Scientist: How can an antibody grip a surface that mixes arginines and acidic side chains with small nonpolar patches and exposed backbone? That is the problem posed by the KH domain of human ankyrin repeat and KH domain-containing protein 1.

Target: RRSKKLSVPASVVSRIMGRGGCNITAIQDVTGAHIDVDKQKDKNGERMITIRGGTESTRYAVQLI

Starting Fv: VH: QVQLVQSGAEVKKPGASVKVSCKASGYTLRYQTIHWVRQAPGQGLEWMGWIVLDVDLTNFAQIFQGRVTLTRDTSISTAYMDLNRLKSDDTAVYYCARRVRPNRRRPSVGMDVWGAGTTVTVSS VL: DIQMTQSPSSLSASVGDRVTITCQASQDIDGFLNWYQQQPGKAPKLLIYDASRLHTGVPSRFSGSGSGTDFTFTISSLQPEDIGTYYCQQQDDGYTFGGGTKLEIK

Backbone model:
């Protein structure tokens, strides 16, 4: 199904996750998208985020990030 | 179980505005959306926009941007649709409908609970 | 905006007939498509979601199929209570309805 991929700095990952993953859970509930964050950094020191869902849901999830 | 109760019929003149209410009872799920869909006499269904009941978040069909305002009063579990600068072709039945947003546990269901509709007549 | 083209605009069939209605999206909407029934004087009622999934309490004679841009709704054996207008509706980007198909019983 539909997905979008973003590569983001560690500070953005921290903000997206929130304490104990509470913020990423809230984002998924509001947008209806599913968000996966890669544990490993890429060659630029950033981490990959994969967002899955319909076009509206994934667009909105990107905007909240 | 959720029920949606809409306000009564309205008769308006061109250029006026109308505010239709949609009260949710039996509400139990967070992040539900209330959609507004209208139907002109003898015509099909036309999606207007949605609002999230728990937070003030909205989205609109492009043709209604600037004319429609969606609001809510969480203390009474009520959503409102305001349509301004009314024209005769805004004569329609206005429905509210609930949709539960998907997540890992919930599938992407459609509009599964509907209000009975509110007739708005715009005539000179 | 995504347009939904629904065919036919009306049809007449006898009890027991197999009825088929089609819907075409102006762009790929994956499987994010619903079907609704609206009986005269009533609000619409959800029948099928996610292109092919039957909503709770909906009789098994109703079915849906398709993905991408082309979708089909079928009633396997028409019943008298199936009179009304049927709408497809995409929910990939926005929530656009098809023009509707008015179903009459001969």
């Amino acid at each position: 199904r539909r997905s979008k991929k973003l590569s983001v700095p560690a500070s953005v990952v921290s903000r997206i996750m929130g304490r104990g993953g509470c913020n990423i859970t809230a984002i998924q509930d509001v947008t209806g998208a599913h968000i996966d964050v890669d544990k490993q950094k890429d060659k630029n020191g950033e981490r990959m985020i994969t967002i899955r869902g319909g076009t509206e849901s994934t667009r909105y999830a990107v905007q909240l990030i | 179980q959720v029920q949606l109760v809409q306000s009564g019929a309205e008769v308006k003149k061109p250029g006026a505005s109308v505010k239709v209410s949609c009260k949710a009872s039996g509400y139990t799920l967070r992040y539900q959306t209330i959609h507004w869909v209208r139907q002109a006499p003898g015509q099909g269904l036309e999606w207007m926009g949605w609002i999230v009941l728990d937070v003030d978040l909205t989205n609109f069909a492009q043709i209604f941007q600037g004319r429609v305002t969606l609001t809510r009063d969480t203390s009474i579990s009520t959503a409102y649709m305001d349509l301004n600068r009314l024209k005769s072709d805004d004569t329609a039945v206005y429905y509210c409908a609930r949709r539960v947003r998907p997540n890992r546990r919930r599938p992407s269901v459609g509009m599964d609970v509907w209000g009975a509709g509110t007739t708005v007549t715009v005539s000179s | 905006d995504i347009q939904m083209t629904q065919s036919p605009s009306s049809l007449s069939a006898s009890v027991g007939d197999r009825v088929t209605i089609t819907c075409q999206a102006s762009q790929d909407i994956d499987g994010f498509l619903n079907w609704y029934q609206q009986q005269p004087g009533k609000a619409p009622k959800l029948l099928i979601y996610d292109a092919s999934r039957l909503h709770t309490g909906v009789p098994s004679r109703f079915s849906g199929s398709g993905s991408g841009t082309d979708f089909t709704f079928t009633i396997s054996s028409l019943q008298p209570e199936d009179i009304g207008t049927y709408y497809c509706q995409q929910q990939d980007d926005g929530y656009t309805f098809g023009g509707g198909t008015k179903l009459e019983i001969k």

Colleague: All structures and outcomes here are computed, with nothing measured in a lab. Numbering runs sequentially along each chain.

Scientist: Take heavy-chain N59I with light-chain D30W/D92E. N59 hydrogen-bonds to target E56, and D30 grazes target R1 and R2. D92 salt-bridges target R2, hydrogen-bonds to T55, and pairs backbones with T55 and E56.

Colleague: This is a far poorer predicted binder than the start, with no reliable placement. Isoleucine cannot keep asparagine's hydrogen bond, and glutamate may overshoot aspartate's partners.

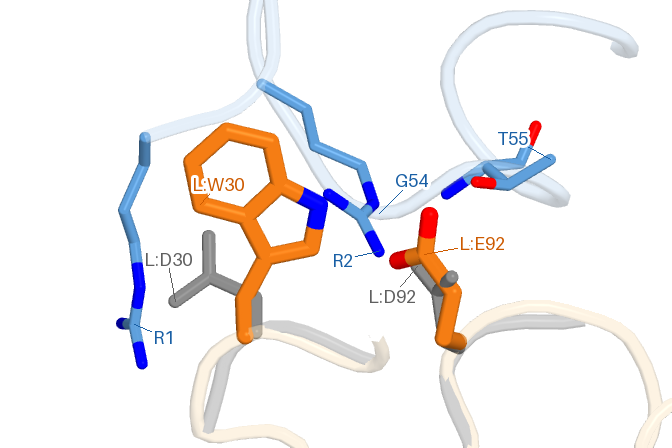
Light-chain D30W/D92E overlaid on the earlier pose by target R1, R2, G54 and T55, with old side chains gray, new ones orange and target residues blue. Here and below, any dashes link polar atoms that lie close in one sampled model; the text follows the consensus of the predictions, so the two can differ.

Scientist: What about light-chain D92L with heavy-chain P102T, where proline rests against target G32?

Colleague: Again a far poorer predicted binder, its position uncertain. Leucine has roughly aspartate's shape without its charge or side-chain hydrogen bonds, which plausibly matters here.

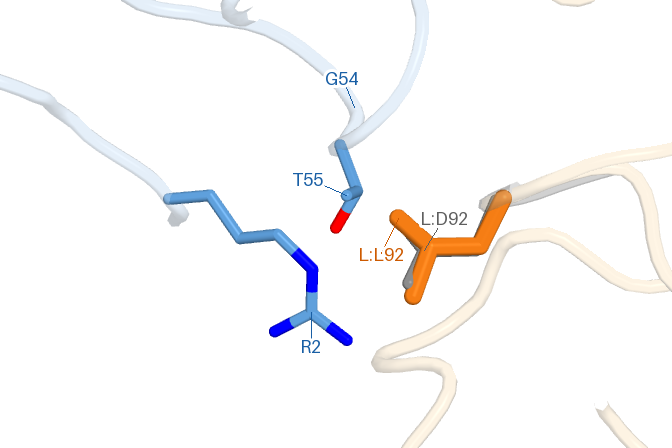
Light-chain D92L overlaid on the earlier pose by target R2, G54 and T55.

Scientist: And heavy-chain R101W with light-chain Y95T? R101 touches target T31 and bonds to V30's backbone; Y95 hydrogen-bonds to target E56.

Colleague: That makes a poorer predicted binder. Its contacts are unresolved, but tryptophan may fit awkwardly, or threonine may fall short of E56.

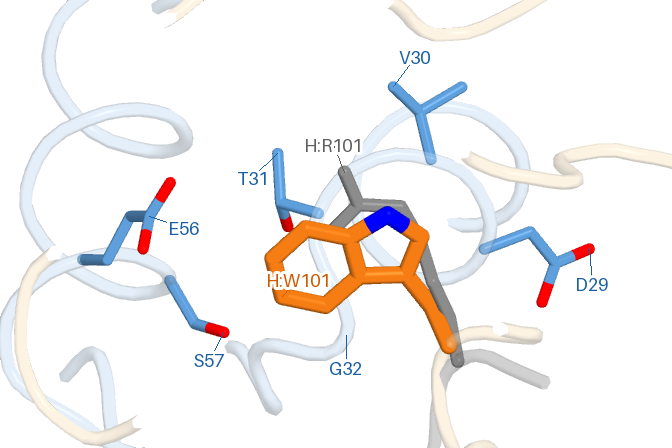
Heavy-chain R101W near target D29, V30, T31 and G32.

Scientist: Suppose heavy-chain R101L accompanies light-chain D28T/I29V. D28 salt-bridges target R2, which I29 only brushes.

Colleague: The result is a much poorer predicted binder, without a dependable pose. Losing the charge pair could contribute, though no swap is isolated.

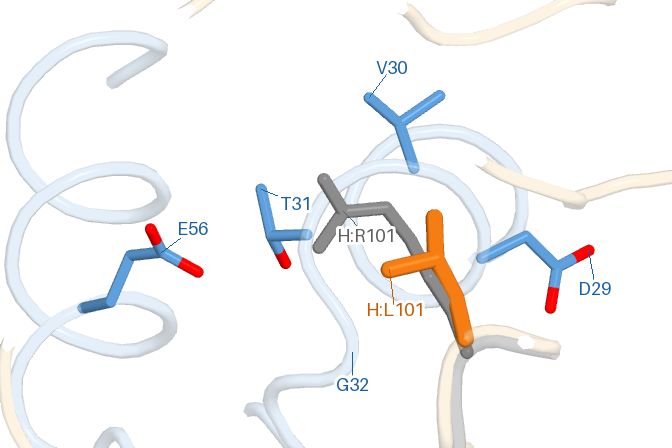
Heavy-chain R101L overlaid on the earlier pose by target V30, T31 and G32.

Scientist: How does light-chain D92E fare with heavy-chain R104G? R104 lies against target H34.

Colleague: It is a far poorer predicted binder and cannot be placed reliably. D92E keeps its charge, so its recurrence suggests that reach matters, although glycine may also loosen the heavy-chain loop.

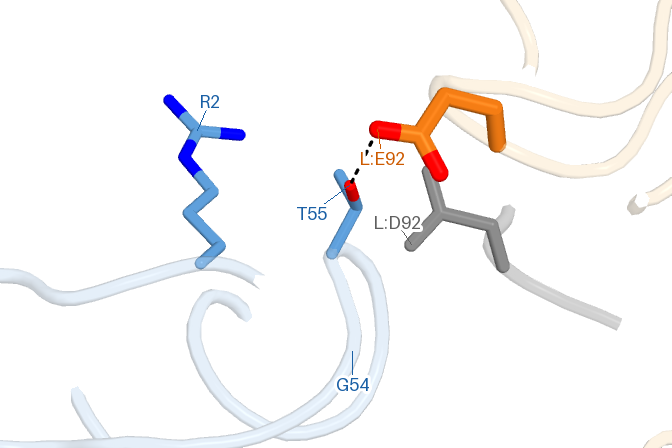
Light-chain D92E near target R2, G54 and T55.

Scientist: What of light-chain G31Q/D92Y? G31 just reaches target R1.

Colleague: Another far poorer predicted binder, with no settled arrangement. Tyrosine removes the charge facing target R2 and may crowd T55.

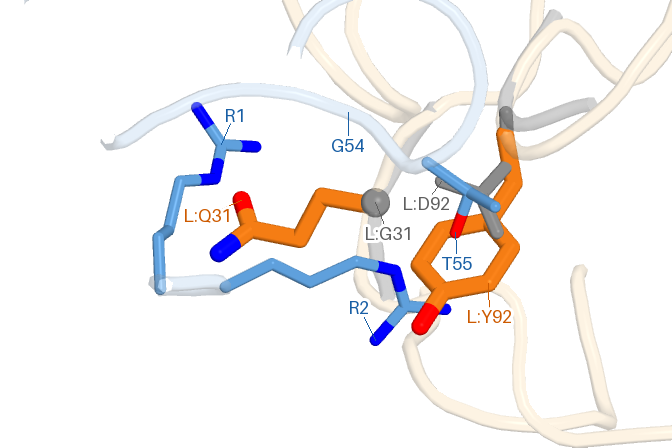
Light-chain G31Q/D92Y overlaid on the earlier pose by target R1, R2 and T55.

Scientist: Consider heavy-chain R104P/R106E. R104 contacts target H34, while R106 has no lasting partner.

Colleague: This better predicted binder becomes the running best. P104 skims target Q28 and H34, and E106 makes no stable contact. Heavy-chain Y31 gains packing against target A26, while heavy-chain R101 loses its bond to target V30. Those contacts explain little; proline may stiffen the loop, and less positive charge may suit the target's arginines.

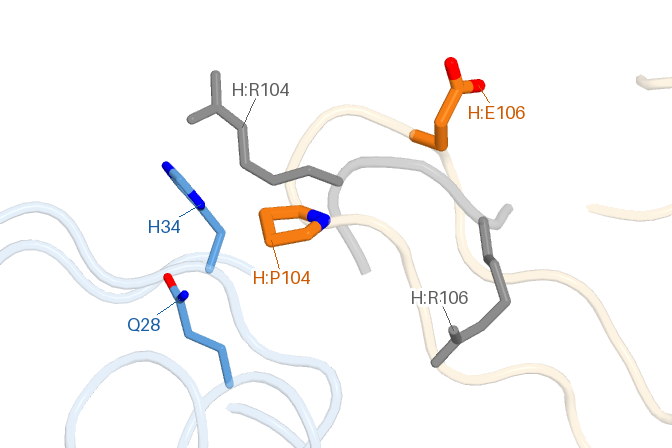
Heavy-chain R104P/R106E with target Q28 and H34.

Scientist: On that background, what do heavy-chain T33V and light-chain Q91Y do? T33 grazes target V30; Q91 has no consistent contact.

Colleague: They give a better predicted binder, and both carry forward. V33 packs against target V30, plausibly a better nonpolar match, while Y91 stays unengaged. In the heavy chain, R99 bonds to target V30's backbone, R101 meets target Q28, and E106 salt-bridges target R52. Some contacts disappear, including light-chain Y95's hydrogen bond to target E56.

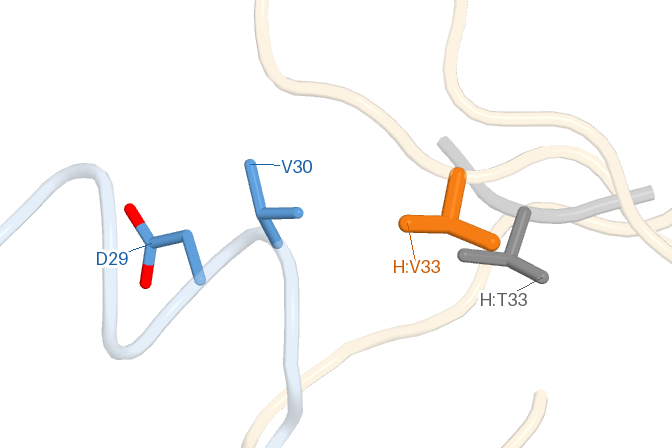
Heavy-chain T33V beside target D29 and V30.

Scientist: And heavy-chain M111L with light-chain G31S? Neither original residue now touches the target consistently.

Colleague: The design is a poorer predicted binder than the running best. Neither replacement engages the target, yet heavy-chain W50 loses its packing against target E56, suggesting an indirect shift.

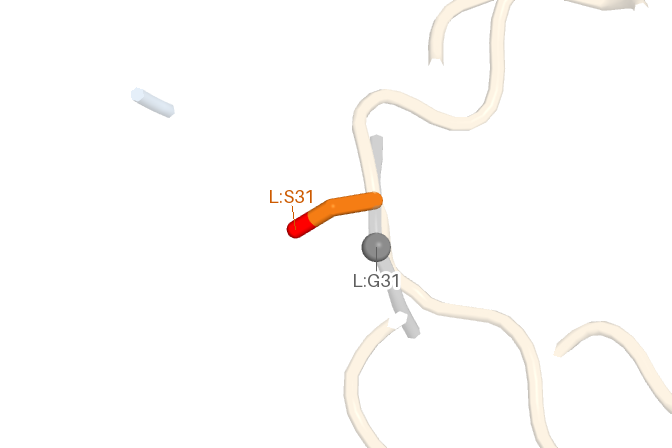
Light-chain G31S, with no target residue close enough to draw.

Scientist: What happens with heavy-chain E106Y and light-chain D92S? These acids pair with target R52 and R2, respectively.

Colleague: They yield a far poorer predicted binder with no trustworthy pose. Neutral side chains cannot preserve either salt bridge, a likely cost.

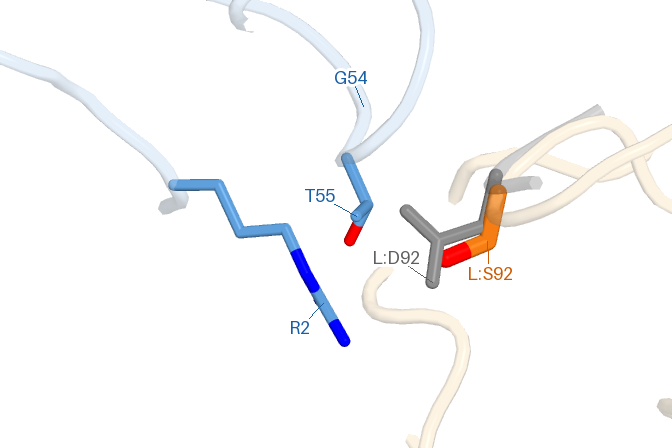
Light-chain D92S overlaid on the earlier pose by target R2, G54 and T55.

Scientist: How about heavy-chain R99L with light-chain H55Y? R99 bonds to target V30's backbone; H55 lacks a regular partner.

Colleague: It is a comparable predicted binder, so the running best stays. Neither new residue holds a target contact, suggesting that R99's bond is dispensable.

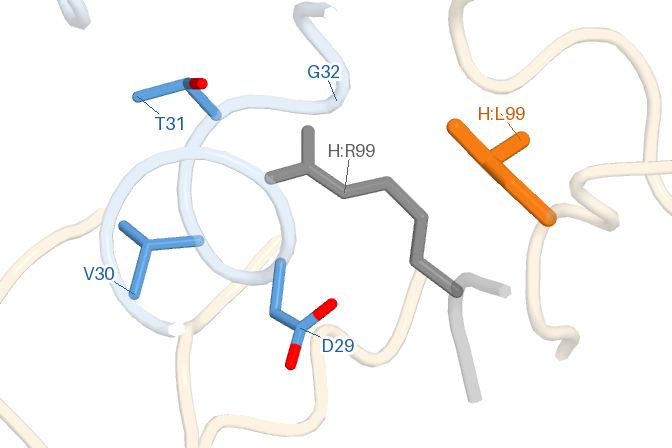
Heavy-chain R99L near target D29, V30, T31 and G32.

Scientist: Take light-chain D30Q/D92N. Both aspartates now salt-bridge target R2.

Colleague: That is a much poorer predicted binder, its placement unresolved. Amides can still hydrogen-bond, so the missing negative charge is a likely cause.

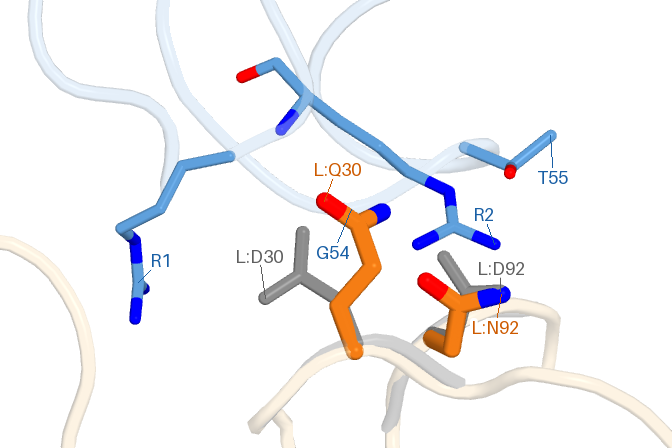
Light-chain D30Q/D92N overlaid on the earlier pose by target R1, R2 and T55.

Scientist: And heavy-chain R101G/R105H with light-chain Y95D? R101 now touches target Q28 and G32 and salt-bridges D29. R105's backbone bonds to target R52, and Y95 brushes target E56.

Colleague: A far poorer predicted binder results, with no clear pose. Glycine forfeits the salt bridge, and the new aspartate may repel E56.

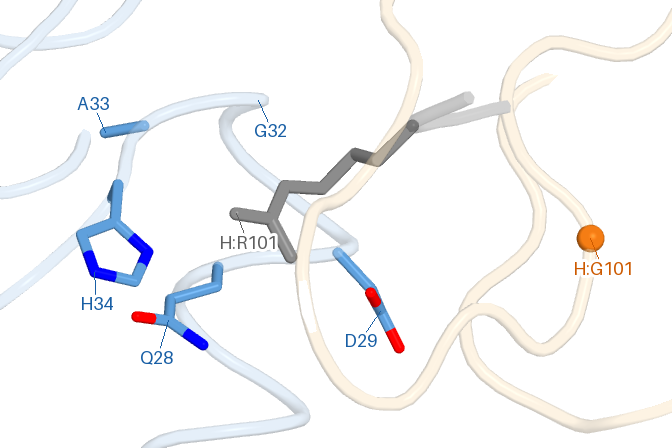
Heavy-chain R101G overlaid on the earlier pose by target Q28, D29 and G32.

Scientist: What about heavy-chain R101H with light-chain F32Y? F32 lies against target R2, G53 and G54.

Colleague: This is a poorer predicted binder. Y32 adds contact with target R1 and a bond to G53's backbone, but H101 merely grazes target G32, and heavy-chain E106 loses target R52. The lost salt bridges probably outweigh the gains.

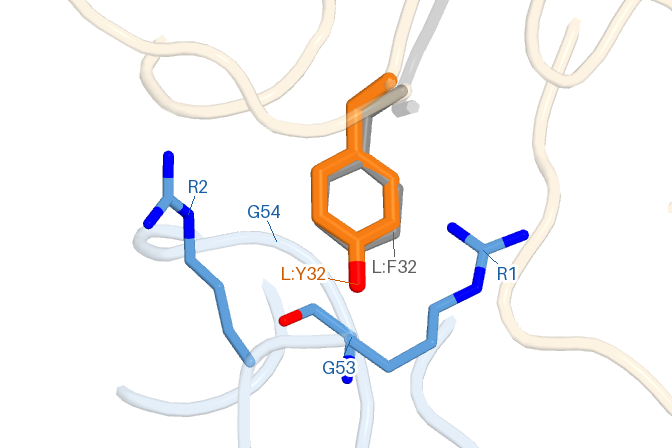
Light-chain F32Y beside target R1, R2, G53 and G54.

Scientist: Consider heavy-chain Q32L/G110A with light-chain G94P. Only G94 has a persistent contact, a backbone hydrogen bond to target E56.

Colleague: It is a better predicted binder and becomes the running best. P94 packs against target E56, heavy-chain R101 adds packing against target D29, and light-chain D93 no longer sits close to E56's like charge. Less repulsion and firmer loops may help, though no single swap can take credit.

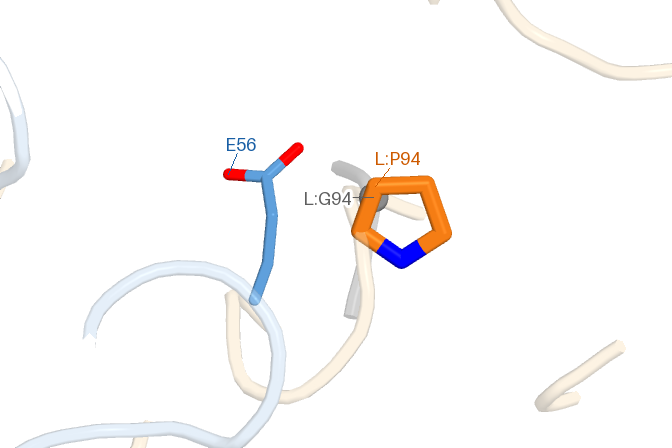
Light-chain G94P beside target E56.

Scientist: Which design is best overall?

Colleague: That one, a far better predicted binder than the start, with a confidently modelled interface. It carries heavy-chain Q32L/T33V/R104P/R106E/G110A and light-chain Q91Y/G94P.

Final Fv: VH: QVQLVQSGAEVKKPGASVKVSCKASGYTLRYLVIHWVRQAPGQGLEWMGWIVLDVDLTNFAQIFQGRVTLTRDTSISTAYMDLNRLKSDDTAVYYCARRVRPNPREPSVAMDVWGAGTTVTVSS VL: DIQMTQSPSSLSASVGDRVTITCQASQDIDGFLNWYQQQPGKAPKLLIYDASRLHTGVPSRFSGSGSGTDFTFTISSLQPEDIGTYYCQQYDDPYTFGGGTKLEIK

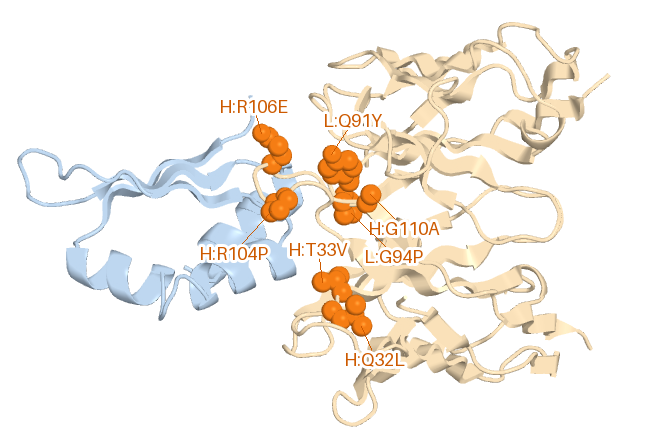
The final complex, with the target pale blue, the binder pale orange and changed side chains as orange spheres.

Scientist: So what does this target want?

Colleague: The predictions favor a short acid at light-chain 92, meeting target R2 and T55, and a long, positive arginine at heavy-chain 101, reaching target D29. Every design replacing either fares worse, though always alongside other swaps. Acids at heavy-chain 106 and light-chain 93 complement target R52 and R59, while heavy-chain W50 and N59 donate hydrogen bonds to target E56.

Aromatic and nonpolar side chains supply the packing: heavy-chain Y31 and V52 on target V30, heavy-chain W50 and L57 on target Y60, and heavy-chain P107 and light-chain F32 around target G53. Prolines at heavy-chain 104 and light-chain 94 belong to favored combinations. The predictions argue against lengthening or neutralizing light-chain D92, trading salt bridges for extra packing, or assuming that residues without target contacts are free to change.